Redesigning a minibinder against a PemK/MazF family toxin

The starting design is a 64-residue minibinder with no reliable predicted way of sitting on its target, a bacterial PemK/MazF family toxin from a type II toxin-antitoxin system. All structures and binding effects here are model predictions and should not be taken as experimental results.

Target sequence: MNKGEVWFVEFPLEEDESKSINRPVIVLDENILGVLSVKITKHKARKEDPYDIPIIYWEEASLRLASTARVSKVTLLTKDSFIFKIGNLHPDDLSRIEDMYRKFLKDNGAI

Starting binder: ARERREYDDDDGFFSGGGGYRPSDRLILYLMRILRRSPSLSRRTRRILQMLIIILYQAVSRAAA

Co-folded model of the target and the binder:
Amino acid sequence: MNKGEVWFVEFPLEEDESKSINRPVIVLDENILGVLSVKITKHKARKEDPYDIPIIYWEEASLRLASTARVSKVTLLTKDSFIFKIGNLHPDDLSRIEDMYRKFLKDNGAI
Amino acid sequence: ARERREYDDDDGFFSGGGGYRPSDRLILYLMRILRRSPSLSRRTRRILQMLIIILYQAVSRAAA
């Protein structure tokens, strides 16, 4: 998996981690610990979460409908969660999401 | 001790263990807690998720 790829994954439910829901994610990084992934949702960017970024070029990424990257929901997934590659983000969308990820890290003391 | 074979293979520069440092093991442990602890509150889950990301970034910079 490479940075900027969009994958369909088994994403664990917060309420019951023995269950999962299949959903798209954006890959930000992969290493021996796992795959750093940003959740994609079909819901519009929320006002109360400043880290929601609309994906402008969602058709080019082969998403089925207009979608939002929820950078505040970044998580580390195991490789076993990854089902198949959907596509690649447009570079401008990836750049905006990466900039927001750095802001998210800074706002939370990680950098 | 007889079988040197134990290590044959790729031996790498890691002496054993598989290349995980203590901080890597902590990250893996926290990920397992999130996955296997359905009774955790939403607040506790968010704190653990953020801690995992903070540690991940620190470890990734040290490895680079």
């Amino acid at each position: 998996m490479n940075k900027g790829e969009v994958w369909f994954v088994e994403f664990p439910l917060e309420e019951d981690e023995s269950k999962s829901i299949n959903r798209p994610v954006i890959v930000l990084d992969e290493n021996i610990l796992g795959v750093l992934s940003v959740k994609i949702t079909k819901h519009k960017a929320r006002k109360e979460d400043p880290y929601d970024i609309p994906i402008i070029y969602w058709e080019e990424a082969s998403l089925r409908l207009a979608s939002t990257a929820r950078v505040s929901k970044v998580t580390l997934l195991t490789k076993d969660s990854f089902i198949f590659k959907i596509g690649n983000l447009h570079p401008d969308d990836l750049s905006r999401i990466e900039d927001m990820y750095r802001k998210f890290l800074k706002d939370n003391g990680a950098i | 001790a007889r079988e040197r074979r134990e290590y044959d293979d790729d031996d790498g520069f890691f002496s054993g263990g598989g290349g995980y440092r203590p901080s890597d093991r902590l990250i893996l442990y926290l990920m397992r807690i999130l996955r296997r602890s359905p009774s955790l509150s939403r607040r506790t889950r968010r704190i653990l998720q953020m801690l995992i990301i903070i540690l991940y970034q620190a470890v990734s910079r040290a490895a680079a």

Each round makes replacements in the incumbent, the best design so far, and is judged against it. Replacements always refer to the binder.

Predicted affinity following Q49N turns out higher. Where the glutamine design has no settled position, Asn49 in the binder's third helix hydrogen-bonds to the target's Val74 backbone and to Thr75, and rests against that threonine. The shorter amide probably holds its polar groups at a suitable distance from this part of the target. This becomes the incumbent.

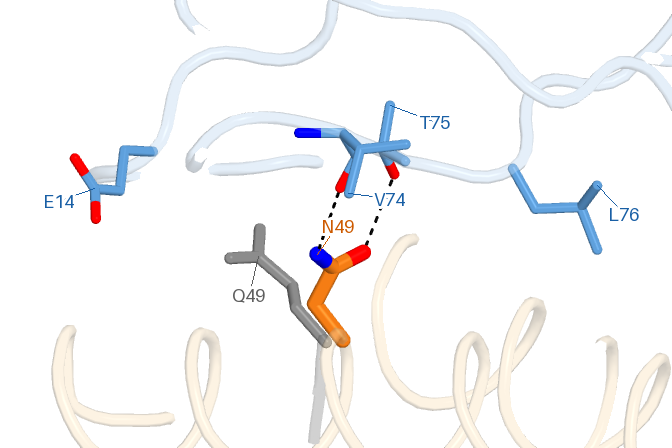
Q49N, with the old side chain in gray, the new one in orange, and target residues Glu14, Val74, Thr75 and Leu76 in blue. The close-ups each come from a single predicted structure, whose polar contacts are dashed; a bond that most other predictions lack is treated as absent in the text.

The I52F+R61W pair severely compromises predicted affinity. In the third helix, Ile52 lies against the target's Leu76, while Arg61 only grazes its Ala110 and Ile111. With both aromatics installed, the model cannot place the binder reliably. Crowding is plausible, but either ring could be responsible, and neither is kept.

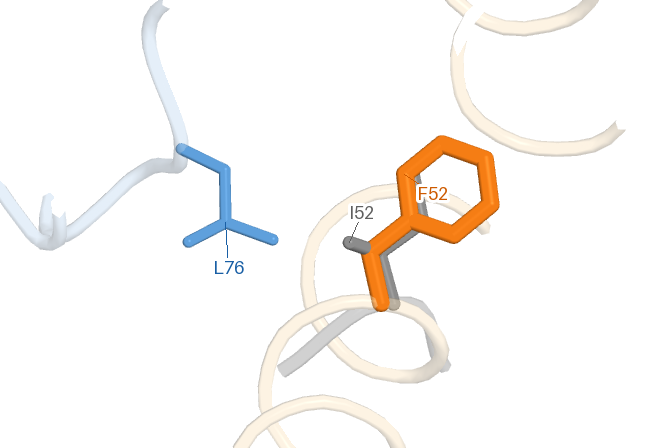
I52F beside the target's Leu76.

If L34K+I54K is tested, it should come out ahead of the incumbent. Leu34, in the second helix, sits against the target's Glu17; lysine keeps that contact and adds a salt bridge. In the third helix, Lys54 touches the target's Ala110 as isoleucine does, and also hydrogen-bonds to its Asn108 backbone. Lysine's hydrocarbon stem and charged tip seem to suit both spots, and both carry forward.

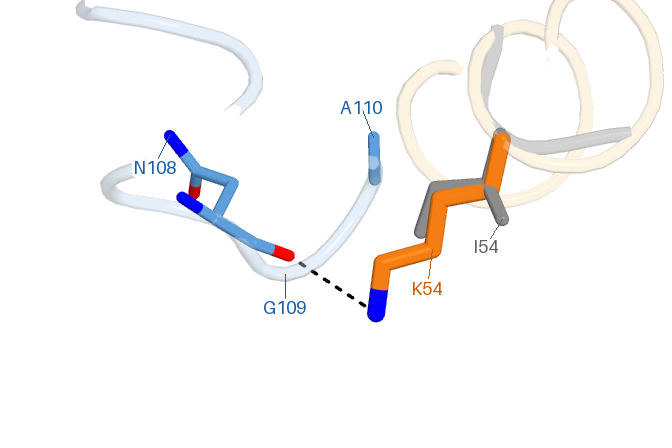
I54K with the target's Asn108, Gly109 and Ala110.

If the binder takes on I53V+K54Q, its engagement will likely be impaired. Ile53, in the third helix, nestles against the target's Val74 and Thr75, whereas the smaller valine only skims them. Gln54 retains the lysine's contacts but lacks its charge. Looser packing or lost charge could be the cost, and the incumbent stays.

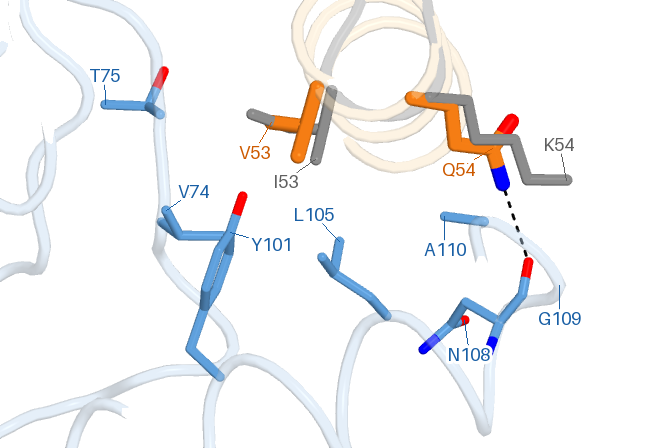
I53V+K54Q among the target's Val74, Thr75, Tyr101, Leu105, Asn108 and Ala110.

For D24E+S60K, predicted binding improves. Position 24, in the second helix, leans on the target's Leu33 with either acid. Near the end of the third helix, Ser60 hardly reaches the target's Asp29 and Asn31, but the longer lysine forms a salt bridge with Asp29. That is the likeliest source of the gain, though it is not isolated. Both are kept.

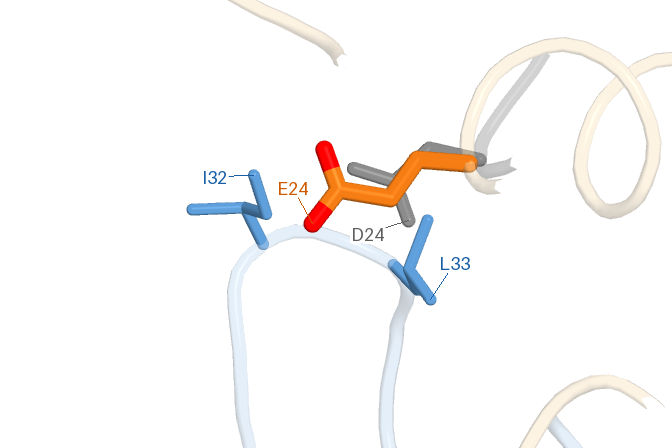
D24E next to the target's Ile32 and Leu33.

Computed affinity following M31D+Y56F turns out far lower. Met31, in the second helix, covers the target's Leu76, which the short, charged aspartate scarcely touches. Tyr56, in the third helix, hydrogen-bonds to the target's Asp29 and Asn31 while lying against Asn31, Leu33 and Leu76. Phenylalanine still packs there but has no hydroxyl for those bonds. Either loss could matter, and the pair is dropped.

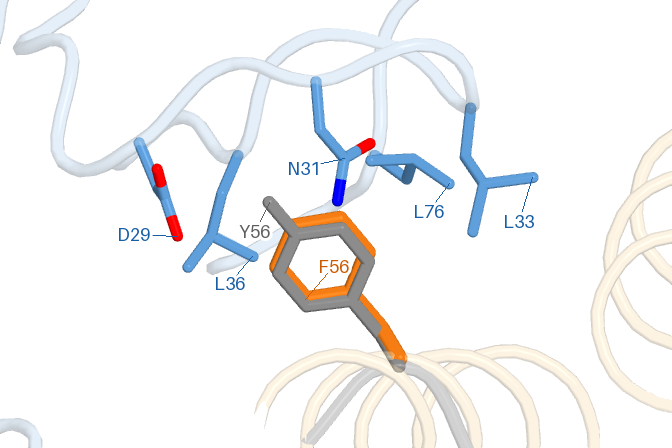
Y56F with the target's Asp29, Asn31, Leu33, Leu36 and Leu76.

The G19V+I53V combination leaves predicted affinity about the same. Binder loop position 19 only brushes the target's Ile32 before and after, and Val53 gives up the isoleucine's contact with the target's Thr75. Valine at 53 is thus tolerable in this setting, hinting that K54Q contributed to the earlier decline. The incumbent is unchanged.

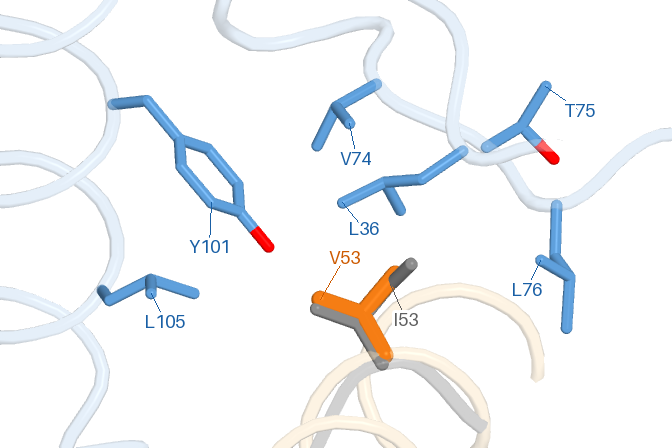
I53V near the target's Val74, Thr75, Tyr101 and Leu105.

Y56W should come out far behind the incumbent in a binding test. Tryptophan touches more of the target than tyrosine does, spreading onto Glu30, Gly34 and Leu36, and it keeps a hydrogen bond to Asp29 but loses the one to Asn31. As a lone replacement, it suggests that tyrosine's size and hydroxyl placement matter more than extra contact area. Tyr56 stays.

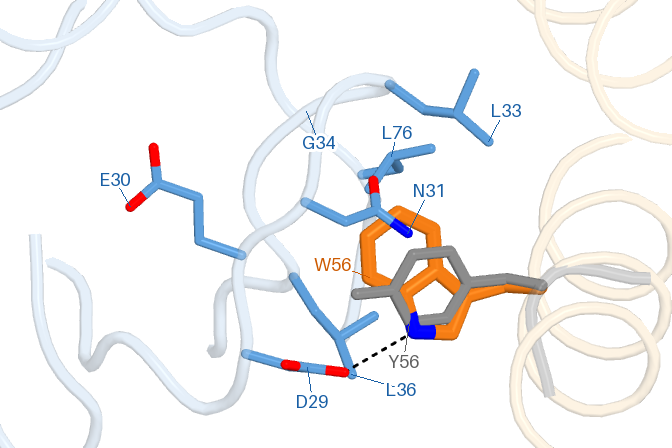
Y56W with the target's Asp29, Glu30, Asn31, Leu33, Gly34, Leu36 and Leu76.

With E24D+N49L, engagement will likely be badly impaired. Asp24 still meets the target's Leu33. Leu49 is close to asparagine in size and touches the target's Thr75, but it cannot make the hydrogen bonds to that residue or the Val74 backbone. Their loss is the more convincing explanation, and both replacements are discarded.

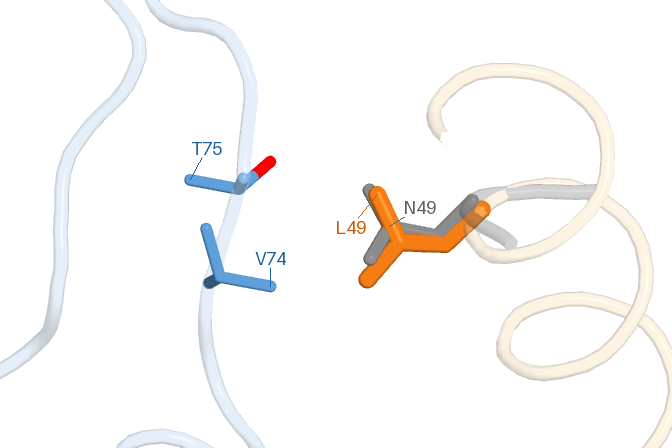
N49L beside the target's Val74 and Thr75.

For K34P+R42P+N49Q, predicted binding deteriorates sharply, and no dependable pose remains. The binder's Lys34 and Arg42 form salt bridges with the target's Glu17 and Glu15, respectively. Proline removes those charges and can distort both helices, while Gln49 undoes the asparagine that first settled the binder. Any of these could contribute, and none is retained.

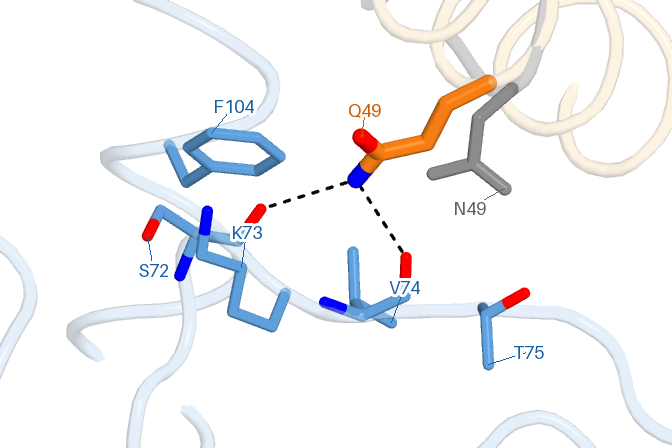
N49Q with the target's Lys73, Val74 and Thr75.

Modelled affinity following Y56W+R61K turns out far lower. Trp56 again loses the hydrogen bond to the target's Asn31, and Lys61 gives up the arginine's faint contact with the target's tail. Tryptophan alone causes a comparable drop, so it probably accounts for this one. The incumbent stands.

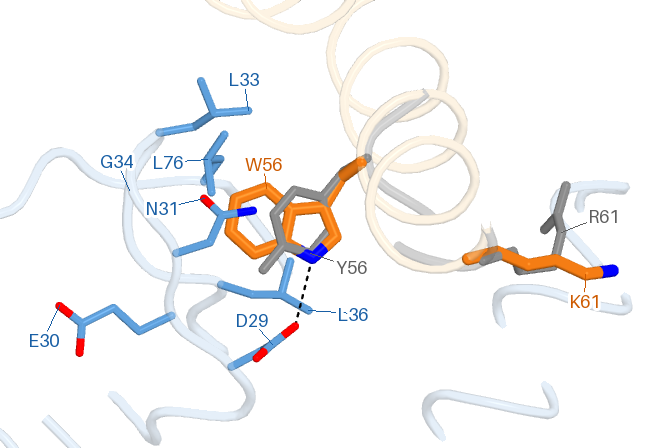
Y56W+R61K, with the target's Asp29, Asn31, Leu33 and Leu76.

The I53E+K54L+Y56S set greatly compromises predicted affinity and leaves the binder without a reliable placement. It puts a charge where Ile53 meets the target's Thr75, removes the amine with which Lys54 can bond to the target's Asn108 backbone, and strips away the Tyr56 ring. The effects cannot be separated, and all are dropped.

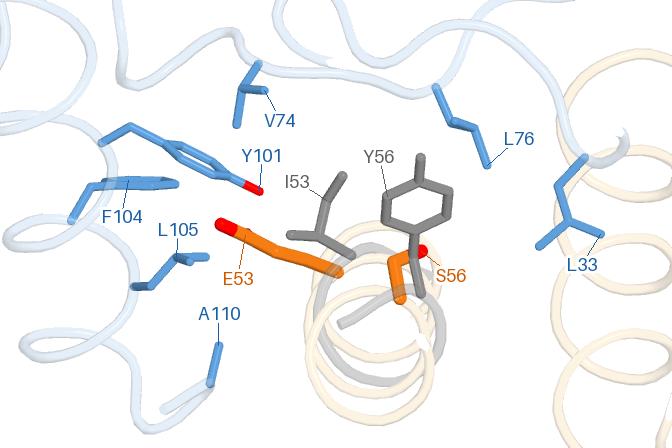
Y56S and I53E laid onto the earlier design's pose, near the target's Leu33, Val74, Leu76, Tyr101 and Leu105.

Put to the test, F14M+I53L should come out ahead. Binder loop position 14 has no lasting target contact with either residue. Leucine at 53 trades the target's Thr75 for its helical Leu105, and the binder's Gln57 gains contact with the target's Ile111. Branching farther from the backbone may reach this hydrophobic surface better, although Met14 could help indirectly. Both carry forward, even though the binder's Ile52 leaves the target's Leu76 and Lys54 loses its backbone hydrogen bond.

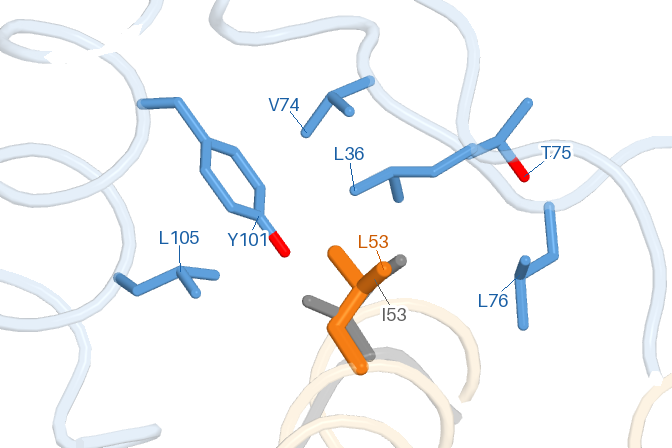
I53L among the target's Val74, Thr75, Tyr101 and Leu105.

If the binder takes on L28Q+Y56W, its engagement will likely be much weaker. Position 28, in the second helix, touches the target's Leu33 as either leucine or glutamine. Trp56 once more bonds to the target's Asp29 but not Asn31, making it the likely cause. Neither is adopted.

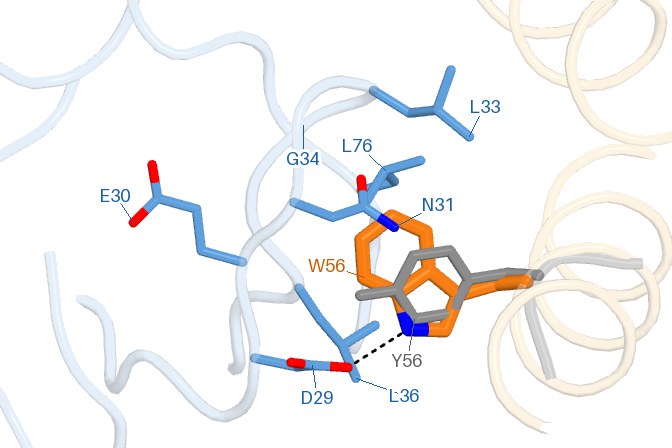
Y56W against the target's Asp29, Asn31, Leu33 and Leu76.

For I33A+Y56W, computed binding deteriorates steeply. The binder's position 33, in the second helix, makes no steady target contact either way, and Trp56 now has neither of the tyrosine's hydrogen bonds. New salt bridges from the binder's Arg42 and Arg45 to the target's Glu14 and Glu17 apparently cannot compensate. The incumbent holds.

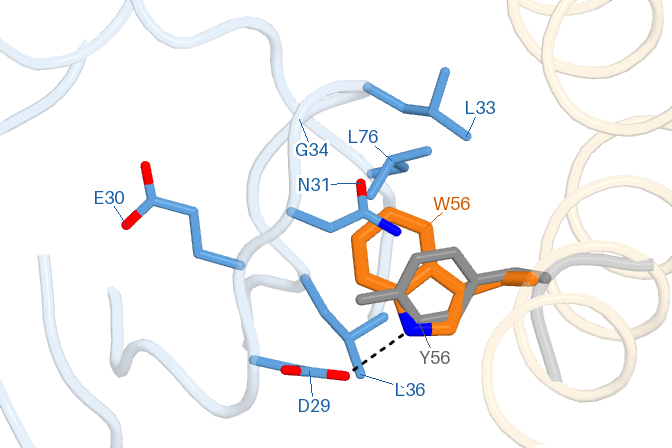
Y56W near the target's Asp29, Glu30, Asn31 and Leu36.

Predicted affinity following P38K+R42I+Q57E turns out higher. Binder loop position 38 makes only glancing contacts before and after. In the third helix, Ile42 rests on the target's Glu15 without the arginine's salt bridge. Glu57 keeps the glutamine's hydrogen bond to the target's Tyr101 and its contacts with Leu105 and Ile111, and now also packs against Tyr101. Elsewhere, the binder's Lys34 gains a hydrogen bond to the target's Thr75. A carboxylate is a good acceptor for a tyrosine hydroxyl, but the contacts do not single out a cause. The whole set is kept.

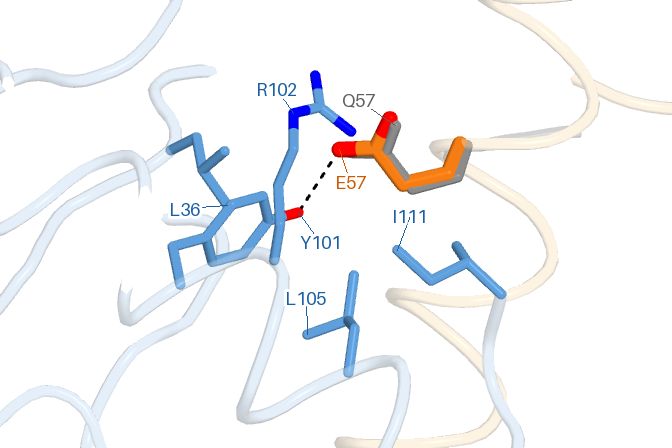
Q57E with the target's Tyr101, Arg102, Leu105 and Ile111.

The I27M+E57F pair strongly compromises predicted affinity. Met27, in the second helix, keeps the isoleucine's contact with the target's Leu33 and adds Leu76. Phe57 lies against the target's Leu36, Leu105 and Ile111 but cannot hydrogen-bond to Tyr101. The binder's Lys34 also loses its bond to the target's Thr75, and Met50 pulls away from the target's Leu105 and Ala110. The ring may shift the helix as well as sacrificing a polar anchor, though methionine cannot be cleared. Both are dropped.

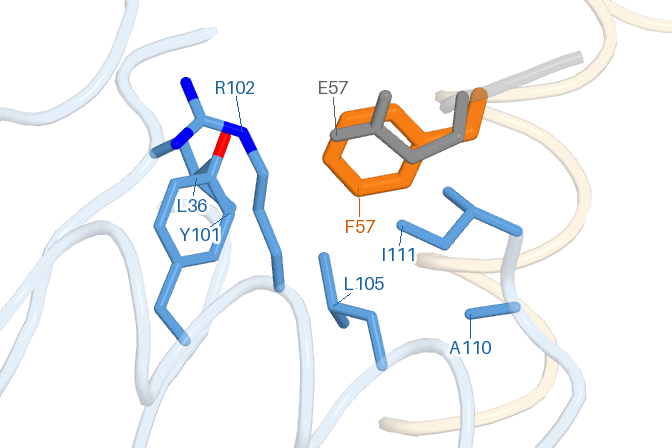
E57F among the target's Leu36, Tyr101, Leu105 and Ile111.

The best design overall carries F14M+D24E+L34K+P38K+R42I+Q49N+I53L+I54K+Q57E+S60K. It has a confidently modelled interface and is predicted to bind far better than the start.

Final binder: ARERREYDDDDGFMSGGGGYRPSERLILYLMRIKRRSKSLSIRTRRILNMLILKLYEAVKRAAA

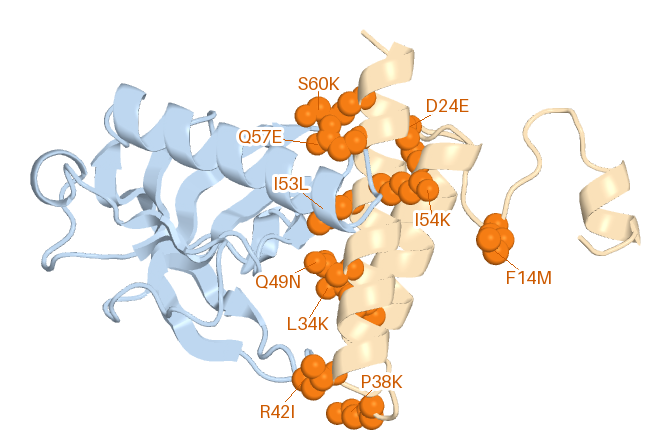
The final complex, with the target pale blue, the binder pale orange and side chains that differ from the start as orange spheres.

The predictions favor well-placed polar groups along the binder's third helix. The best-supported are Asn49, whose short amide meets the target's Val74 backbone and Thr75, and Tyr56, whose hydroxyl serves the target's Asp29 and Asn31. With less certainty, they favor a hydrogen-bonding residue such as Glu57 toward the target's Tyr101, and lysines at binder positions 34 and 60 toward the target's Glu17 and Asp29.

Around these, the modelled interface uses moderately sized aliphatic side chains. The binder's Ile27, Leu28 and Met31 cover the target's Leu33 and Leu76, while Met50, Leu53 and the stem of Lys54 occupy the target surface around Leu105 and Ala110.

The clearest thing to avoid is tryptophan at binder position 56. On the evidence of combined replacements, the predictions also disfavor nonpolar residues at 49, 56 or 57, prolines in the helices, acids at 31 or 53, and bulky aromatics at 52 and 61 together. Extra hydrophobic contact does not appear to make up for losing well-placed hydrogen bonds to the target's Asn31 or Tyr101.